Biochemist: The site is an awkward mixture: an exposed helix where greasy side chains alternate with acids and amides, flanked by loops bearing positive charges. A binder has to cover the grease without stranding the polar groups. The target is an archaeal molybdopterin synthase sulfur carrier subunit, and the binder is a nanobody.

The target sequence is: MGKVVLYGELARRAGTREINVNTTGRTVLEILFNIAEQYNIKDLLFAKGKVRPFYLILIDGKDFLTLGLLNKQIEEEKEIKVIPVFHGGKS

The starting nanobody is: QVQLAESGGGLVQPGGSLRLSCSASGGNVNIKLQGWYRQAPGKQRELVASILDLEGEITNYADSVKGRFTISRDNVEKRVYLEMNNLKPEDTAVYYCNALRALQDYWGQGTQVTVSS

Computed backbone of the complex, before any changes:
Amino acid sequence: MGKVVLYGELARRAGTREINVNTTGRTVLEILFNIAEQYNIKDLLFAKGKVRPFYLILIDGKDFLTLGLLNKQIEEEKEIKVIPVFHGGKS
Amino acid sequence: QVQLAESGGGLVQPGGSLRLSCSASGGNVNIKLQGWYRQAPGKQRELVASILDLEGEITNYADSVKGRFTISRDNVEKRVYLEMNNLKPEDTAVYYCNALRALQDYWGQGTQVTVSS
Repeated sequence: MGKVVLYGELARRAGTREINVNTTGRTVLEILFNIAEQYNIKDLLFAKGKVRPFYLILIDGKDFLTLGLLNKQIEEEKEIKVIPVFHGGKS
Repeated sequence: QVQLAESGGGLVQPGGSLRLSCSASGGNVNIKLQGWYRQAPGKQRELVASILDLEGEITNYADSVKGRFTISRDNVEKRVYLEMNNLKPEDTAVYYCNALRALQDYWGQGTQVTVSS
């Protein structure tokens, strides 16, 4: 089983740092949207259906947001770190 | 409990078109995250297309179907559709409707799509 690790305000609002989820066969976007609804953090994480640019979304050391990989199906159980950064962080 | 039912599968020639429909029922159903998956013999189930919002504006497609398949929803009829155009033999699979609600998956029974001359 994979997991999502929330940092900062996301973790505080959600009431947990780690959320166990199945990641095999799903995209990061689907996983994040689902947990955002479940833990009432959608307004912090999304704007107009897109992940806000103020986050680093790390899987295996790669920033899936900057690399444009949010819509790619994950083939294994993975850890997804969602880390707030200032001013887009990685331009 | 959410119950999903697919329809619209069948046999079609290469280059043909099909439209799959998924109906959702079970209480007061308001599901934002719905999608289509498929599984071919001997392969793992894969995502085909998904809708992440009630307005149908946030969609995701597998690269292998992008430009050929369109996912849409009708919130009045509580249905999600998959319009499949320019079908190829490699699209042959059982297609499953999926809904994600509160970290729980709901699946239909599947509908067979076969693309063969």

Structural biologist: Every structure and binding outcome here is computed, not measured. Numbering runs sequentially along each chain, without an antibody scheme. Swaps are always in the binder, and each mutant is compared with the parent, the best design so far.

Biochemist: Take E57Y/L100W. E57 in CDR2 has no steady contact, and L100 in CDR3 rests on target N34. How would this mutant fare against the starting design?

Structural biologist: Likely better, and it becomes the parent. W100 still lies on target N34, while Y57 finds no steady partner. Binder K32 and Q34 gain hydrogen bonds to target N34, and binder N60 to target N71, though binder L33 and L47 lose some packing. The broad indole may seat the loop better, but neither swap is isolated.

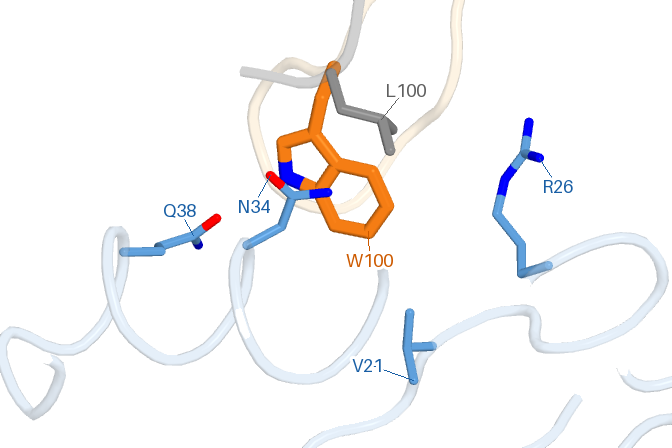
L100W beside target V21, R26, N34 and Q38, with the old side chain gray, the new one orange and target residues blue. These views use one predicted model apiece and draw its polar contacts as dashes; a bond that most other predictions lack is treated as absent in the text.

Biochemist: Next is L33N/I58V/A102G. L33 in CDR1 now has no steady contact, I58 in CDR2 lies against target F33 and G49, and A102 in CDR3 grazes target Q38. Before I order it, does it hurt binding?

Structural biologist: No, it is predicted to be essentially neutral, so the parent stays. N33 brushes target E30 and N34, V58 keeps the isoleucine's partners, and the G102 backbone hydrogen-bonds to target N34. Binder S50 gains a bond to target E30, but the parent's newly acquired hydrogen bonds disappear. Gains and losses may cancel.

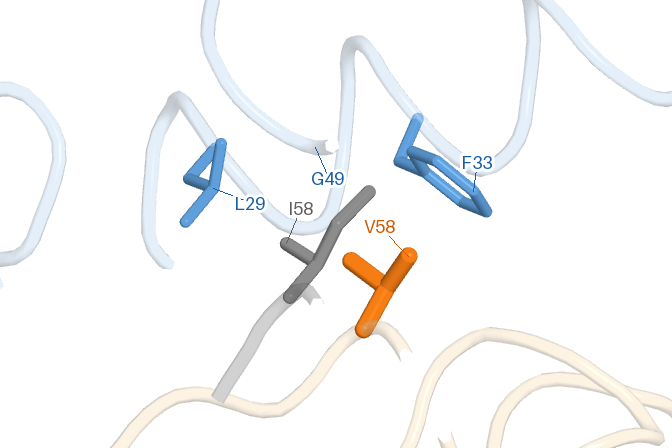
I58V near target L29, F33 and G49.

Biochemist: Does L33N alone, replacing that leucine with no steady partner, make a better or a worse binder?

Structural biologist: A far worse one, by prediction, and no reliable pose emerges. The leucine's contacts don't explain that. Since the same swap is tolerated alongside I58V/A102G, its effect seems to depend on its surroundings.

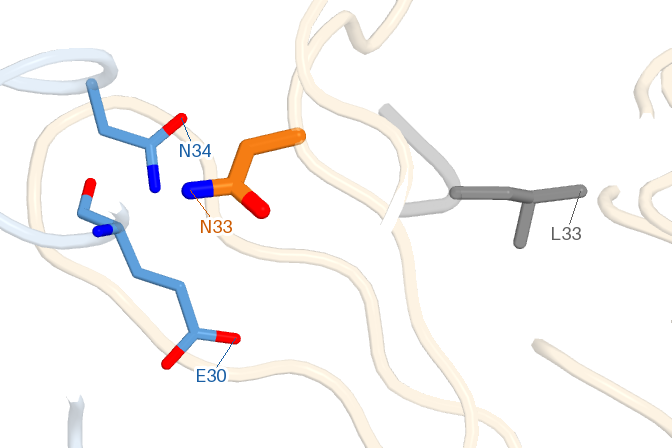
L33N laid onto the parent's pose, near target E30 and N34.

Biochemist: In L52I/N98Y/A102E, L52 of CDR2 sits against target L29, E30 and F33. In CDR3, N98 skims target R26 and E30, and A102 skims Q38. Would ordering this give me a better binder?

Structural biologist: No, a worse one is predicted, with no dependable placement. Branching near the backbone could spoil the fit at 52, or the larger side chains could crowd CDR3. The mutant doesn't separate these possibilities.

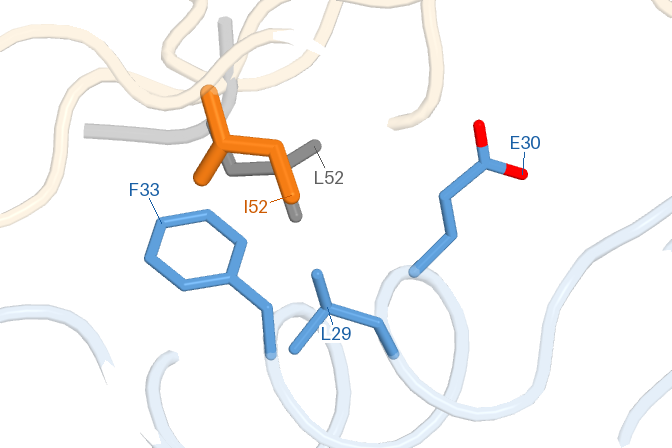
L52I beside target L29, E30 and F33.

Biochemist: Binder K32 in CDR1 hydrogen-bonds to target N34 and pairs with E37. S50 in CDR2 just reaches target E30, and D105 in CDR3 leans on target R26 in a salt bridge. Would binding be better or worse after K32H/S50D/D105Y?

Structural biologist: Far worse, apparently: the prediction cannot settle on a pose. The swaps remove the binder's charges from both salt bridges and put an acid near target E30. Any of those could contribute.

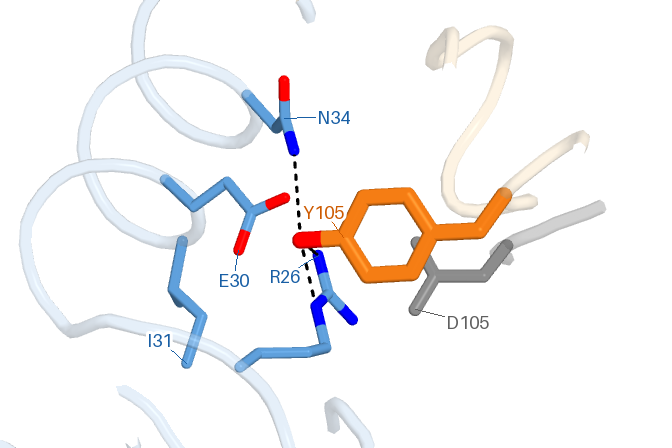
D105Y near target R26, E30, I31 and N34.

Biochemist: Neither N28 nor L33 in CDR1 holds a steady contact. Does N28I/L33N hurt binding?

Structural biologist: Yes, it is expected to, and the pose is uncertain. N28I fails to rescue the asparagine in this parent. An altered CDR1 shape is conceivable, but the contacts offer no explanation.

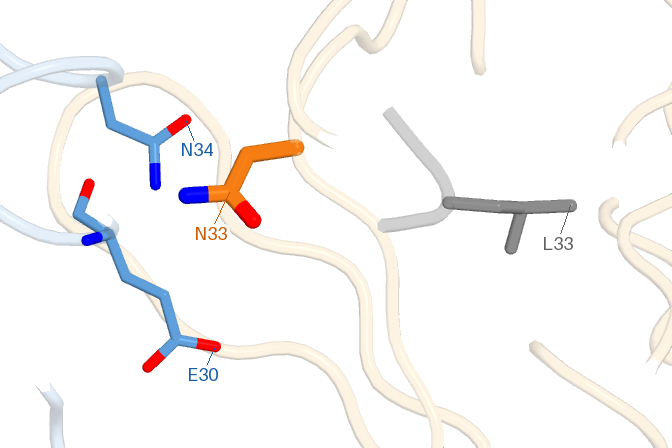
L33N laid onto the parent's pose, beside target E30 and N34.

Biochemist: W100 rests on target N34. How would the much smaller side chain of W100T fare?

Structural biologist: Likely on par with the parent, which stays. T100 only grazes target N34, and binder L103 loses a backbone hydrogen bond to target Q38. The indole seems dispensable in this pose, which cautions against crediting it for the earlier gain.

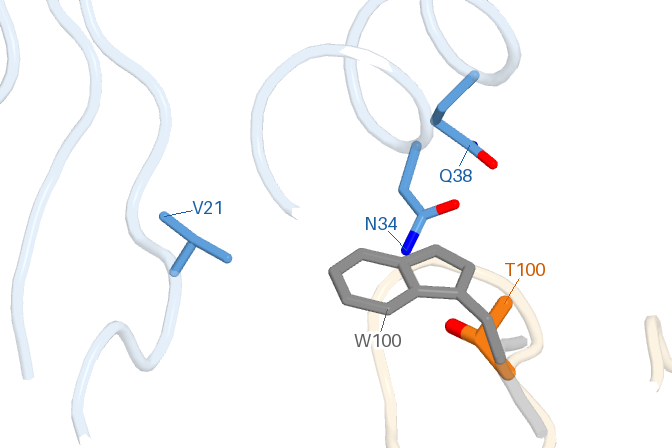
W100T near target V21, N34 and Q38.

Biochemist: W100K/A102G/D105N changes CDR3 where W100 meets target N34, A102 brushes Q38, and D105 lies against R26 and pairs with it. Would that harm binding?

Structural biologist: Yes, predicted binding suffers badly, and no trustworthy pose remains. Removing the acid while adding a lysine near target R26 could turn attraction into repulsion. Both mutants lacking D105 do poorly, though each carries other swaps.

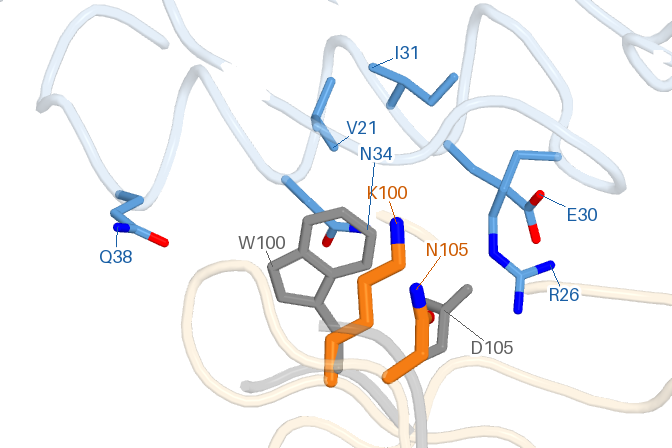
W100K and D105N laid onto the parent's pose, near target V21, R26, E30 and N34.

Biochemist: Consider V29S/G56E/A102G. Binder V29 in CDR1 and G56 in CDR2 have no steady partners, and A102 has only its light touch on target Q38. Is this a better or a worse binder?

Structural biologist: A better one, as modelled, and it becomes the parent. S29 and E56 make no steady contacts, but the G102 backbone hydrogen-bonds to target N34, and the pose shifts. Binder K32 trades its salt bridge with target E37 for packing on F33, and both it and binder Q34 lose their bonds to target N34. Binder L33 now lies against target E30, which also accepts a hydrogen bond from binder S50. Glycine may let CDR3 approach the helix more closely, although the credit belongs to the swaps together.

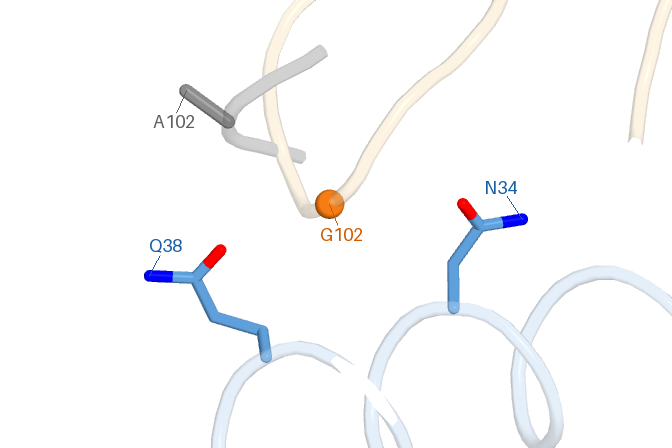
A102G beside target N34 and Q38.

Biochemist: In this pose, binder I58 lies against target L29. Would I58V give me a better binder than I have now?

Structural biologist: Yes, a better one is predicted, and V58 is carried forward. It touches the same leucine, so the contacts don't explain the gain. Valine keeps the greasy, branched character with one less carbon, and perhaps fits more comfortably.

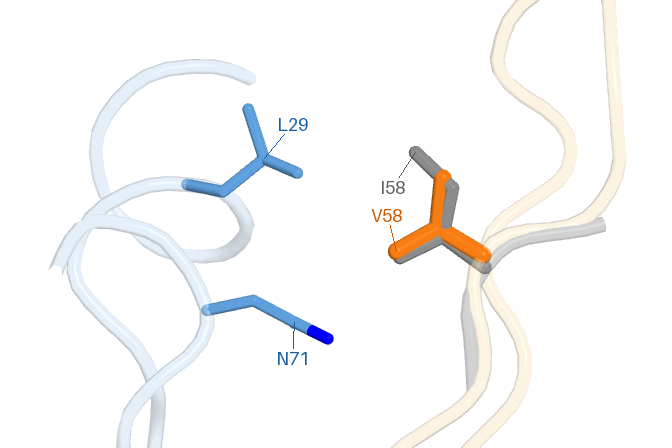
I58V near target L29 and N71.

Biochemist: Binder L33 rests on target E30. W100 now spreads over target V21, R26, E30, I31 and N34, and L103 in CDR3 covers target I19 and Y39. Better or worse after L33W/W100Y/L103M?

Structural biologist: Much worse, the prediction says, with no convincing pose. Tryptophan may be too large at 33, tyrosine may cover the indole's patch less well, and methionine is floppier than leucine. The blame cannot be apportioned.

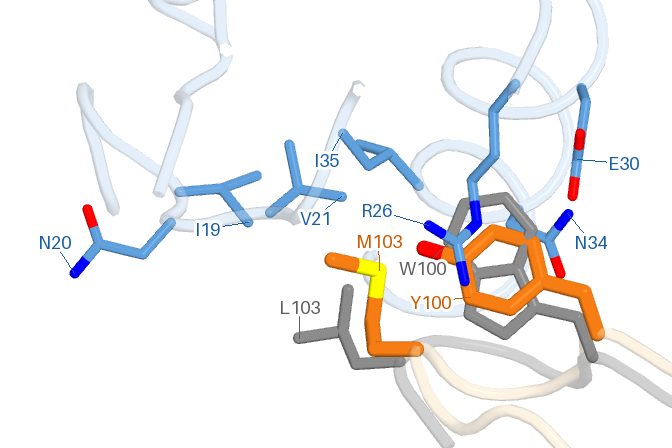
W100Y and L103M near target I19, V21, R26, E30 and N34.

Biochemist: In CDR2, L52 meets target L29, E30 and F33, and L54 meets target L29, F33, F46 and G49. L103 still covers target I19 and Y39. Does L52N/L54H/L103F hurt?

Structural biologist: Yes, predicted binding falls sharply, and the binder finds no reliable position. Polar groups at 52 and 54 would probably shed water against a greasy patch with little to bond to in return. The larger ring at 103 may also matter.

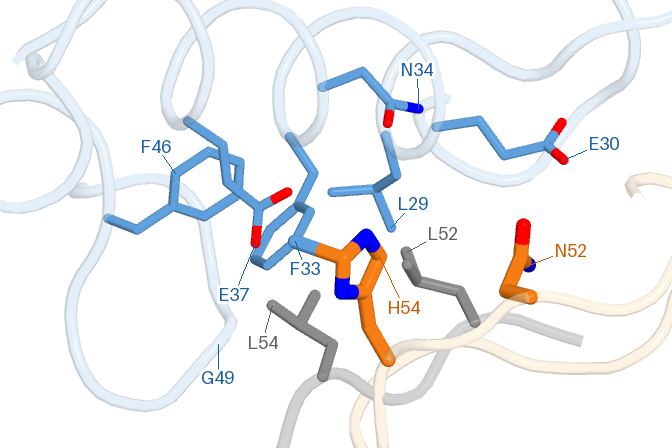
L54H and L52N near target L29, E30, F33, F46 and G49.

Biochemist: How would L33F alone fare, given that the leucine lies against target E30?

Structural biologist: Likely far worse than the parent, and its placement is unresolved. This isolates an aromatic ring at 33. Together with the tryptophan mutant, it suggests too little room for rings beside target E30 and N34.

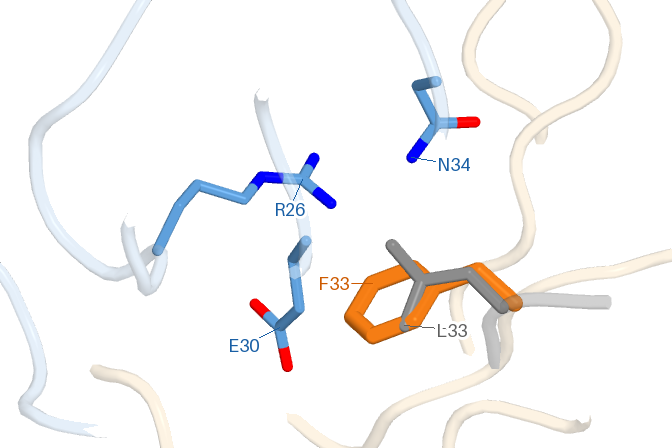
L33F laid onto the parent's pose, near target R26, E30 and N34.

Biochemist: L52H/L54V changes just the CDR2 leucines that share target L29 and F33, with L54 also reaching F46 and G49. Before it goes on the order sheet, does it cost binding?

Structural biologist: Yes, heavily in the prediction, leaving no credible pose. Histidine brings polarity, and valine has less reach. With position 103 untouched, this points to the leucine pair as important, without saying which matters more.

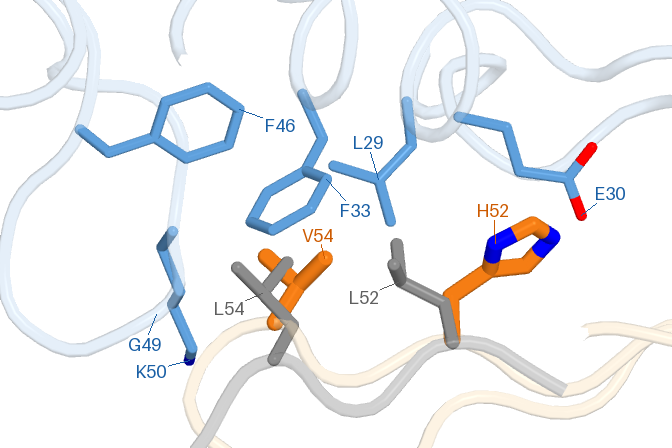
L54V and L52H laid onto the parent's pose, near target L29, E30, F33, F46 and G49.

Biochemist: Binder N98 makes only glancing contact with target R26. Does N98D make a better or a worse binder?

Structural biologist: A worse one, as computed, even though D98 forms a salt bridge with that arginine. CDR3 rearranges: the backbones of W100 and L103 bond to target N34, while G102 loses its bond there, and L103 leaves target I19 for Q38. An extra acid near binder D105 and target E30 may cost more than the new pairing returns.

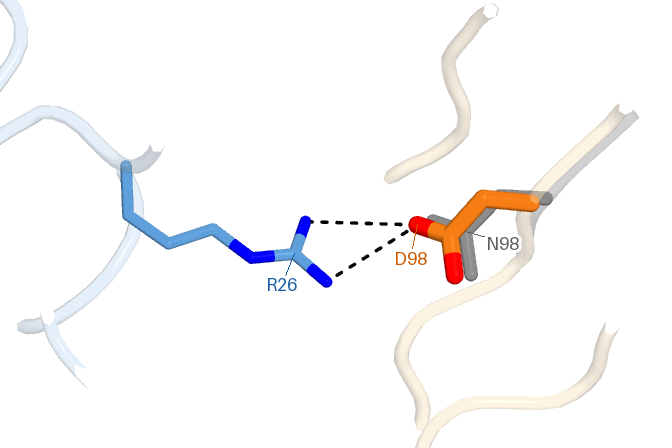
N98D beside target R26.

Biochemist: What about L33N in the present parent, where the leucine rests on target E30? Would ordering it give me a better binder?

Structural biologist: Yes, the prediction is better, and the swap is kept. N33 stays against target E30 and hydrogen-bonds to both E30 and N34. Binder L103 adds packing and a backbone hydrogen bond with target Q38. The swap that hurt the earlier parent helps this one, plausibly because the shifted pose places the small amide within bonding reach of those polar groups.

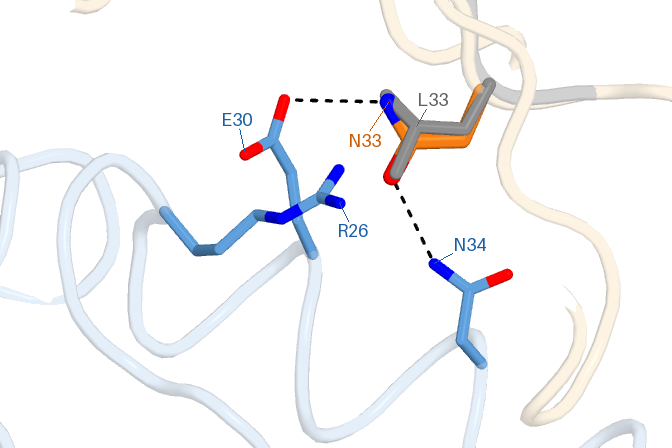
L33N beside target R26, E30 and N34.

Biochemist: Which design comes out best overall?

Structural biologist: That last mutant, carrying V29S/L33N/G56E/E57Y/I58V/L100W/A102G. It is predicted to bind far better than the start, with a confidently modelled interface.

Its sequence is: QVQLAESGGGLVQPGGSLRLSCSASGGNSNIKNQGWYRQAPGKQRELVASILDLEEYVTNYADSVKGRFTISRDNVEKRVYLEMNNLKPEDTAVYYCNAWRGLQDYWGQGTQVTVSS

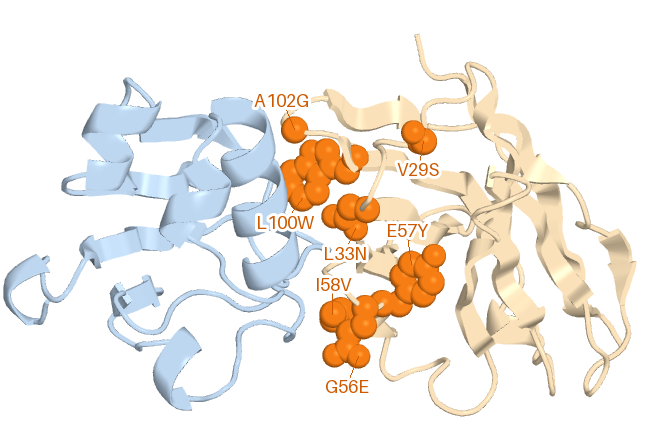
The whole final complex, with the target pale blue, the binder pale orange and side chains that differ from the start as orange spheres.

Biochemist: So what does this target want from a binder?

Structural biologist: The predictions favor greasy cover on both sides of the helix, with well-placed polar groups between. In CDR2, that means leucines at 52 and 54 over the patch around target L29 and F33, with valine at 58. In CDR3, W100 spans target V21 to N34, although threonine serves in the earlier pose, and L103 covers target I19, Q38 and Y39.

Between them, binder N33 and S50 hydrogen-bond to target E30, while N33 and the G102 backbone engage target N34. Target R26 is best met by an acid at binder 105 and a neutral amide at 98. Framework residues Y37, L47 and N60 add contacts along the target's loops.

The predictions disfavor aromatic rings at 33, a second acid at 98, and combinations that replace the CDR2 leucines or remove D105. They favor asparagine at 33 only once the surrounding interface positions it, so a swap needs judging afresh when the pose moves.